Editing a minibinder against a DUF4136 domain-containing protein

The target was a protein from Bacteroidota that contains a DUF4136 domain, and the sequence used may be just one domain of it. The binder was a helical miniprotein of 63 residues.

Target sequence: MNKLFSLILVFSFLTFACTKEKTYLYEVNPVTVEQDGANKNNLKSDFEFISIAYSDLFGTTISRDDLVDLSLAYASFGDRKLVEDMIIRNFLNSSSVNIPTSTQMRSDIPQFISDTYGKLFNRAPNEFESWYVVNLIENDMSITSEIVYYSFMTSNEYRYY

Starting binder: DIFEELIDYLEEKFKDDDDFTFEEVKEVAREFLKEKLGDDFDPPEHVLNLIVAVVRIKKRKRQ

Predicted structure:
């Protein structure tokens, strides 16, 4: 009686043993690697980011002295996104900034969006972007042209080319 | 409509939180849009940035 019962218990434990042990994940991983060279192409250098952002916001070429001064801000901080945010905010607050005004934006919001995508991203907006961004601006009077530029220029798409 | 609905949702969700980060709000906005438009939808980051900027401006004006 007891021996038969013990054999059944031992047999039950053996059937539990084999559920899973998967190492295949580790072996195929390797090249997940930075694998996506497609995503990492053409991050703007410090000089490129400053020069392009200045040109997009002022329509002129940044002076060499100003370029060097702003590049030192990159060297002084360990957080690249923070520095880029500071630079974009400072440019947009300049009295000489040369972007459409909020009044000009609202005179033809679809045209403003088409122009802004062409200027900042070198492409037309897709169907979702056209639909959502235009309707968001139409339905929210607090949105300024400066907010749109800031939001676009602090995105990863703007940082790569 | 989904545009005002999202802004109102974010304002309410972060109403009493003075320490939220830009990235935290962007993630919540992304999940909201996926729920409304489908899990396969991937909102562009610059659109999320705009939504979050609007929410932050509205919060500051209430202060």

The site was a largely helical surface of the target, including aromatic Tyr117, Phe121, Trp131, Tyr132 and Phe152 and aliphatic Leu136, Ile143 and Ile147. The binder met it mainly through its third helix. Every structure and outcome here was computed, and no affinity was measured.

Each step edited the parent sequence, meaning the best design up to that point. Edited residues belong to the binder, and the residues they touched belong to the target.

Step 1. Phe3Met, Leu37Tyr and Phe46 in place of histidine (His46Phe) altered all three helices. Phe3 had rested against Trp131, Tyr132 and Asn135, and Leu37 had grazed Phe128. His46 had hydrogen-bonded to Tyr117 while touching Phe121 and Phe152. The variant scored far below the parent sequence, and the model could not place it reliably. Phenylalanine cannot make the histidine's hydrogen bond, a plausible cost, though the other edits may share the blame.

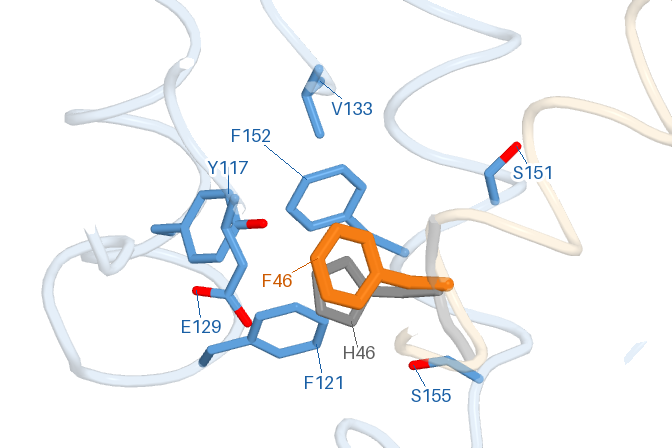
His46Phe near target Tyr117, Phe121 and Phe152, with the old side chain gray, the new one orange and target residues blue. Each close-up shows one of several predicted models, with close polar atoms joined by dashes; only those that persist from model to model count as bonds in the text.

Step 2. Pro44Gln changed a loop residue lying against Glu129, and Leu50Tyr changed a third-helix residue nestled among Leu136, Ile147, Val148 and Ser151. By the model, this pair was much less likely to bind. No dependable complex emerged. Tyrosine may have been too bulky and polar for that hydrophobic patch, and losing proline may have loosened the loop.

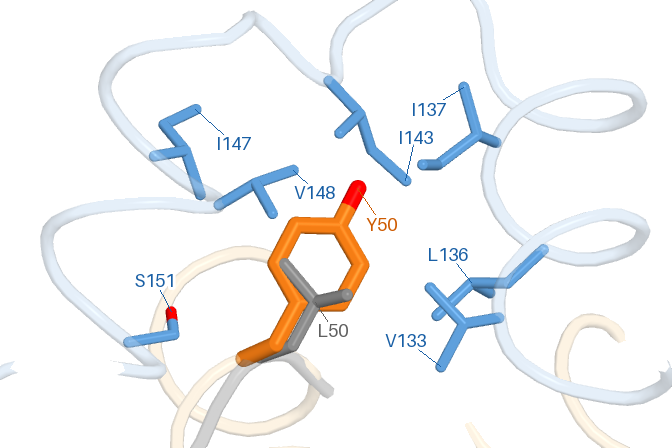
Leu50Tyr among target Leu136, Ile147, Val148 and Ser151.

Step 3. Glu11Leu replaced a first-helix residue with no lasting target contact, and Phe41Asn removed a loop ring that leaned on Phe128. The design scored above the parent sequence, and both edits were kept. Leu11 stayed clear of the target, while Asn41 only brushed Phe128 and Tyr132. Nearby, binder Leu37 gained contact with Trp131, and binder Pro43 and Pro44 with Tyr132. Removing the ring perhaps let the loop settle closer, but neither edit was tested alone.

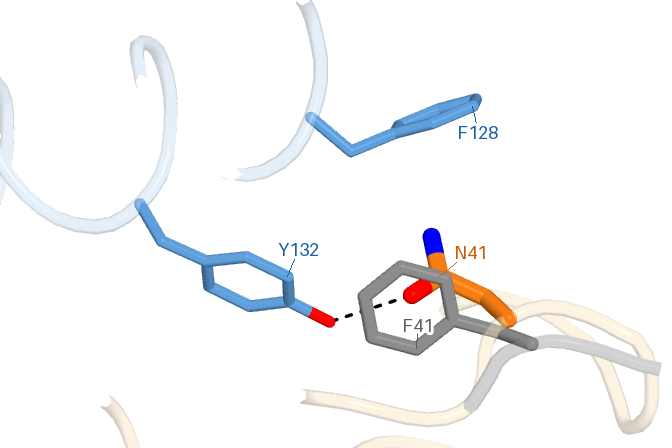
Phe41Asn beside target Phe128 and Tyr132.

Step 4. Phe3Trp enlarged a ring touching Trp131, Tyr132, Asn135 and, by now, Leu136. It came with Asp18Pro and Lys59Glu, at positions off the interface. The result scored below the parent sequence. The binder shifted, Trp3 retained only Leu136, and binder Leu50 lost Ile147. The larger indole probably did not fit where the phenyl ring had.

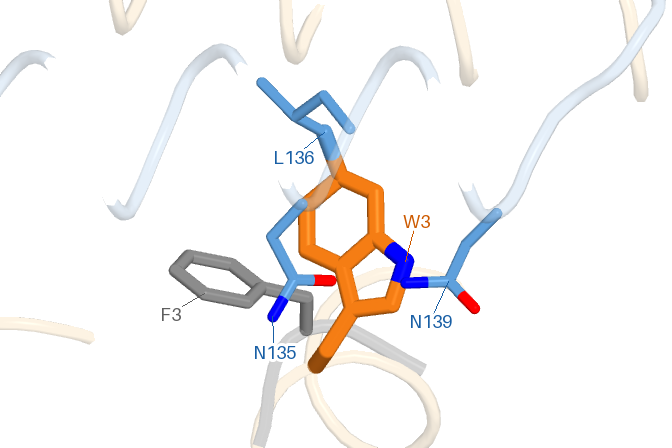
Phe3Trp near target Asn135, Leu136 and Asn139.

Step 5. Asp16Glu, Glu45Thr and Leu50His came together. Asp16 had made no regular contact, Glu45 had touched Ser155 and hydrogen-bonded to the backbone of Asn156, and Leu50 had filled the patch by Leu136. The score fell far below that of the parent sequence, and the binder's placement was uncertain. A polar ring likely suited the patch poorly, and threonine may have been too short to reach Asn156.

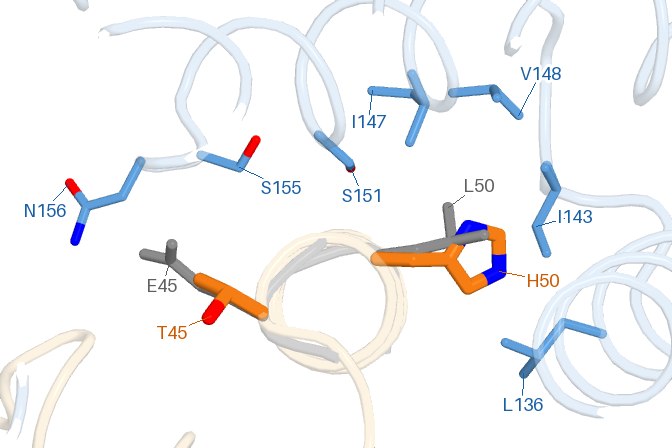
Leu50His and Glu45Thr with target Leu136, Ile147, Ser155 and Asn156.

Step 6. Leu50Ile and Ile57Leu exchanged isomers on the third helix, where Leu50 had met Leu136, Ile147, Val148 and Ser151, and Ile57 had met Ile147. The model judged this design more likely to bind, so it became the parent sequence. Ile50 touched Val133, Leu136, Ile143 and Ser151, and both it and binder Asn49 gained backbone hydrogen bonds to Ser151. Leu57 only skimmed Ser142 and Ile147. Different branching seemingly reseated the helix while keeping it hydrophobic, though the credit belongs to the pair.

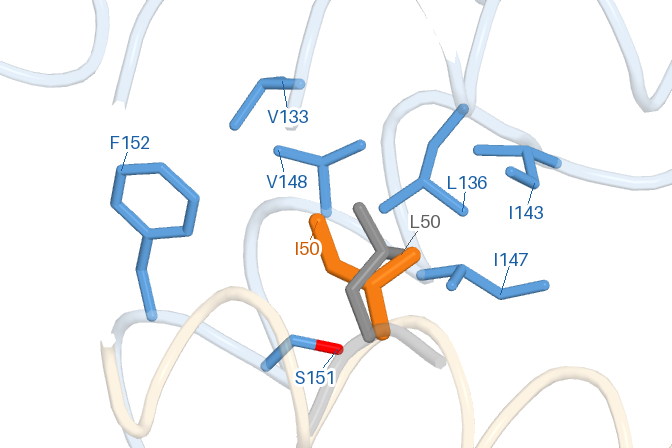
Leu50Ile among target Val133, Leu136, Ile143 and Ser151.

Step 7. Phe3Met, Pro43Met and Lys58Ala replaced the ring beside Trp131 and Asn135, a loop proline against Tyr132, and a third-helix lysine salt-bridged to Asp140. This variant scored far below the parent sequence. Met43 still touched Tyr132, but Met3 held only Tyr132 and Leu136, and the salt bridge vanished. Binder Asp1 also lost Asn139, and binder Leu37 lost Trp131 and Tyr132. Flexible methionine probably covered this surface less well than a flat ring, and the missing charge pair may have added to the cost.

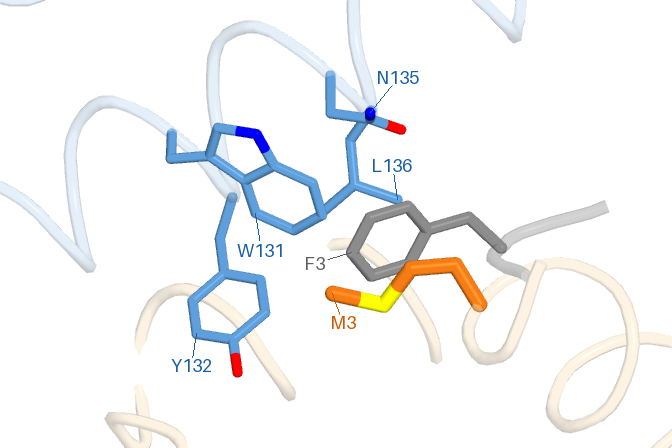
Phe3Met beside target Trp131, Tyr132, Asn135 and Leu136.

Step 8. His46Thr, Val47Thr and Val54Tyr all lay on the third helix. His46 had bonded to Tyr117 amid Phe121, Glu129 and Phe152, Val47 had touched Tyr132, and Val54 had touched Ile143. Binding became much less likely, by the model, which found no trustworthy arrangement. Threonine may have been too small to replace histidine and too polar to replace valine, while tyrosine may have crowded Ile143.

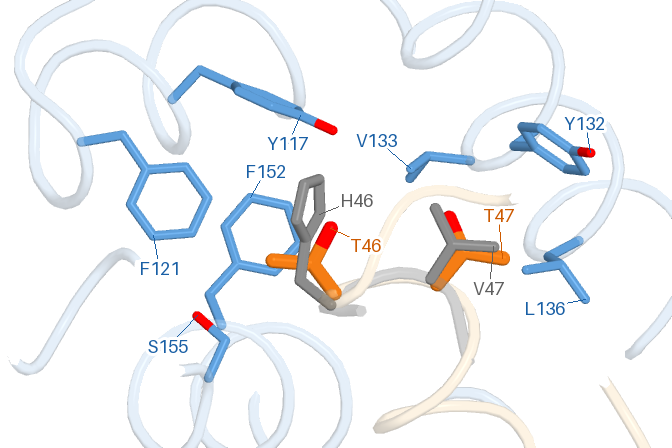
His46Thr and Val47Thr near target Tyr117, Phe121, Tyr132 and Phe152.

Step 9. Asp1Ser, Phe22Glu and Asp39Ile changed the terminal residue against Asn139, a second-helix ring grazing Tyr150, and a loop residue clear of the target. The variant scored above the parent sequence, and all three edits were carried forward. Ser1 kept Asn139, and Ile39 lightly touched Tyr132. Glu22 formed a salt bridge with target Lys81, although it also neared the like-charged Asp85. That bridge was a plausible source of the gain, but it was never isolated.

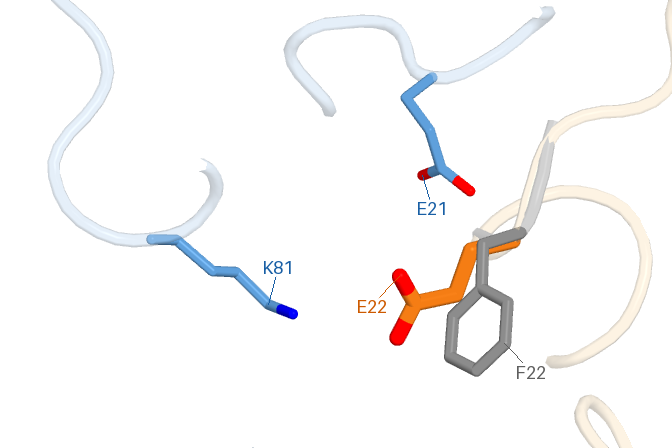
Phe22Glu with target Glu21 and Lys81.

Step 10. Glu4Pro and Ala53Gln replaced residues that had only grazed the target, the former at Asn139 and the latter at Ile147 and Ser151. Asp18Glu lay in a noncontacting loop. The design scored about level with the parent sequence, which was retained. Gln53 hydrogen-bonded to Arg89 and rested against Tyr150, and Pro4 touched Asn139. An exposed hydrogen bond must compete with water, which may explain why the extra contact brought no gain.

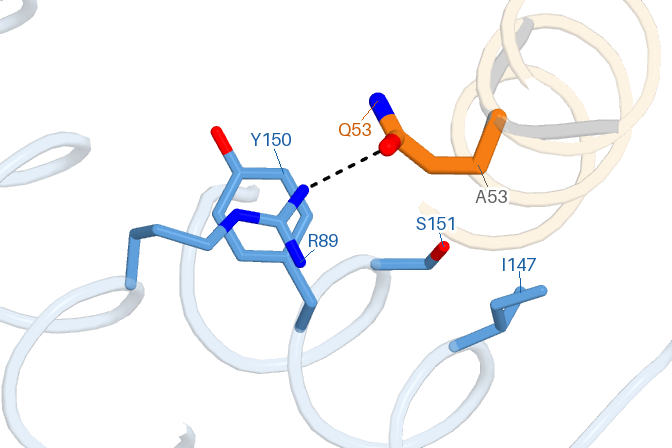
Ala53Gln near target Arg89, Ile147, Tyr150 and Ser151.

Step 11. Asp18Glu and Asp19Gln altered that same loop, while Ile50Gln replaced the side chain against Leu136, Ile143 and Ser151. By the model, the variant was less likely to bind. Gln50 still reached Leu136 and Ile143 and kept its backbone bond to Ser151, but no longer packed against that serine. Binder Asn49 traded a backbone bond to Ser151 for a hydrogen bond to Thr154. Burying a polar amide among hydrophobic residues was the likeliest cost.

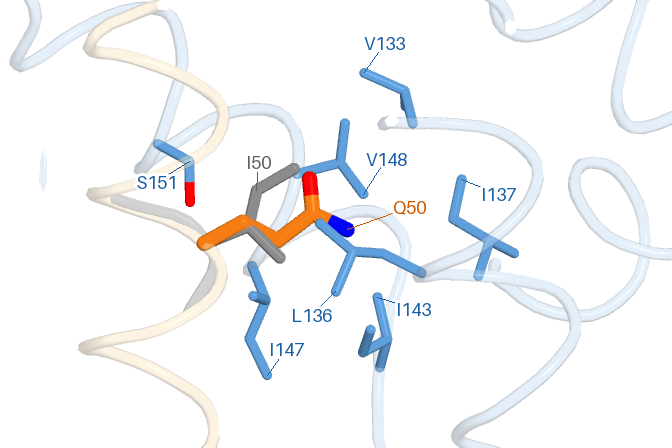
Ile50Gln among target Leu136, Ile143 and Ser151.

Step 12. Phe14Tyr and Asp18Glu, both away from the target, accompanied Ala53Gln at the edge of Ile147 and Ser151. The score was essentially unchanged. Gln53 again reached Arg89 and Tyr150, this time as the only edit at the interface, suggesting that these contacts added little.

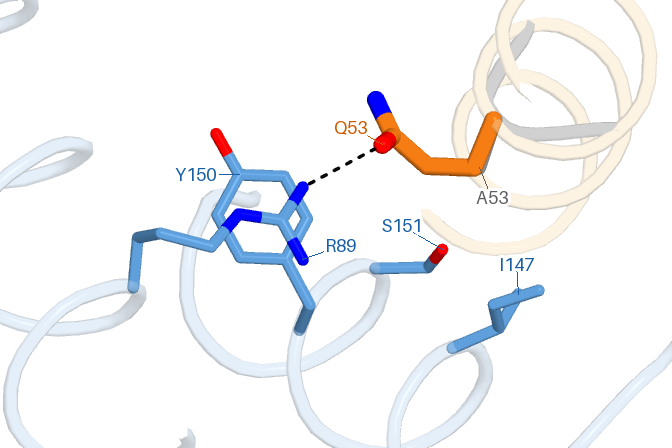
Ala53Gln with target Arg89 and Tyr150.

Step 13. Ile2Val shortened a first-helix residue skimming Trp131, Asn49Leu removed a third-helix amide bonded to the backbone of Ser151, and Ala53Gln again lengthened the side chain near Ile147. The model found binding about as likely as before. Leu49 lost the amide's bond, but kept its own backbone bond and lay against Ser151 and Ser155. Gln53 touched Ile147 and Tyr150, and binder Ser1 lost Asn139. Gains and losses may have balanced.

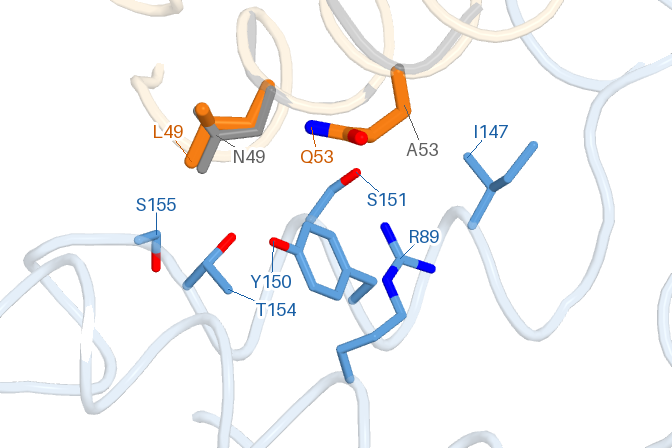
Asn49Leu and Ala53Gln near target Ile147, Tyr150, Ser151 and Ser155.

Step 14. Glu4Lys reversed a charge near Asn139, His46Tyr enlarged the ring bonded to Tyr117, and Val47Leu lengthened the side chain against Tyr132. The design scored far below the parent sequence. Yet Tyr46 hydrogen-bonded to both Tyr117 and Glu129, and Leu47 kept Tyr132. Lys4 lost touch with the target, while binder Leu37 lost Trp131 and binder Ile51 lost Leu136. The larger side chains may have wedged the surfaces apart, though the contacts did not fully explain so large a drop.

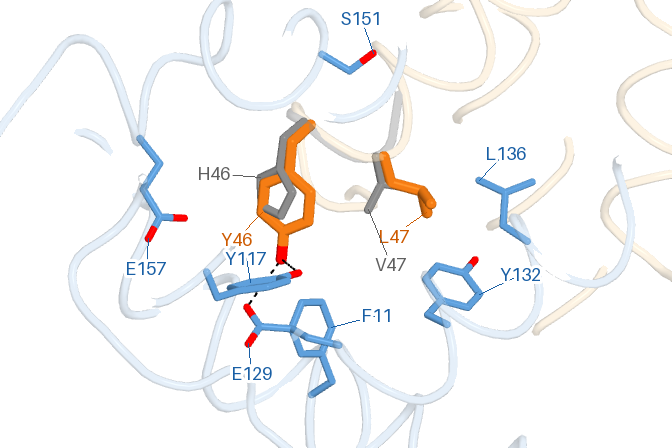
His46Tyr and Val47Leu near target Tyr117, Glu129 and Tyr132.

Step 15. Asp19Glu and Phe20Val changed loop residues with no persistent target contact, and Asn49Leu again replaced the amide bonded to Ser151. The variant scored on a par with the parent sequence. Leu49 lay against Ser151 and Ser155, binder Pro44 reached Glu129, and binder Ile50 reached Val133. The amide's hydrogen bond thus appeared replaceable by nonpolar contact.

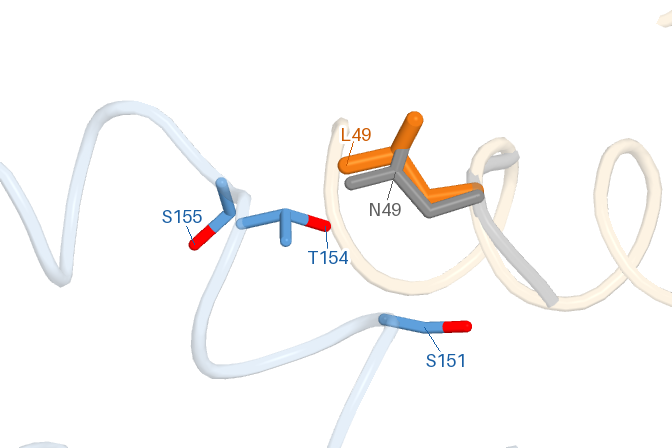
Asn49Leu beside target Ser151, Thr154 and Ser155.

Step 16. Asp19Ser lay off the interface, Thr21Val replaced a loop residue brushing target Lys22, and Glu45Asp shortened the acid that touched Ser155 and bonded to the backbone of Asn156. Predicted binding hardly moved. Val21 left the target, but Asp45 preserved both interactions, so either acid apparently served here.

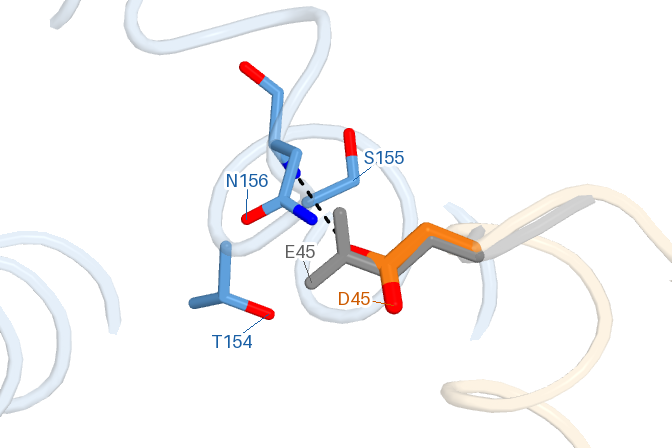
Glu45Asp beside target Ser155 and Asn156.

Step 17. Asp18Glu and Asp19Glu lengthened noncontacting loop acids, and Arg30Ala removed a second-helix arginine salt-bridged to target Glu27. The score stayed about the same, and the parent sequence stood. Ala30 made no lasting contact, suggesting that this bridge had contributed little.

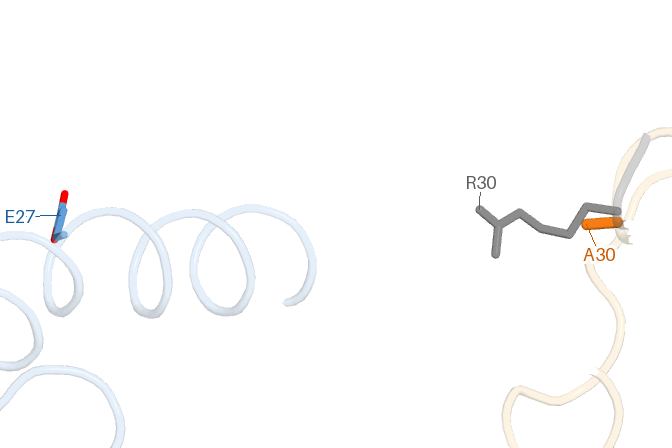
Arg30Ala near target Glu27.

The best design was the one from step 9, which scored far above the start and had a confidently predicted interface. It carried Asp1Ser, Glu11Leu, Phe22Glu, Asp39Ile, Phe41Asn, Leu50Ile and Ile57Leu.

Final binder: SIFEELIDYLLEKFKDDDDFTEEEVKEVAREFLKEKLGIDNDPPEHVLNIIVAVVRLKKRKRQ

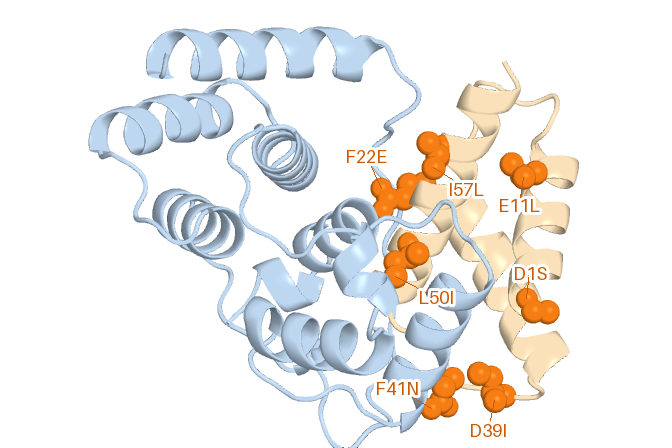
The whole final complex, with the target pale blue, the binder pale orange and side chains that differ from the start as orange spheres.

The predictions favored a closely fitted third helix, supported by phenylalanine at binder position 3 against target Trp131, Tyr132, Asn135 and Leu136. Position 46 did best as histidine, bonded to target Tyr117 among aromatic rings. Position 50 called for a branched aliphatic side chain against target Leu136 and Ile143, with isoleucine preferred when paired with Leu57. Valines at 47 and 54, prolines at 43 and 44, and Lys58 facing target Asp140 were worth preserving, although each was changed only alongside other interface edits.

Around that core, the model favored designs with asparagine at 41 and glutamate at 22, opposite target Lys81. It accepted either acid at 45, leucine at 49, glutamine at 53 and alanine at 30. It disfavored designs carrying methionine or tryptophan at 3, phenylalanine, threonine or tyrosine at 46, and polar or aromatic residues at 50. On this target, predicted binding appeared to depend more on side chains of the right size and shape in the core than on extra hydrogen bonds at the rim.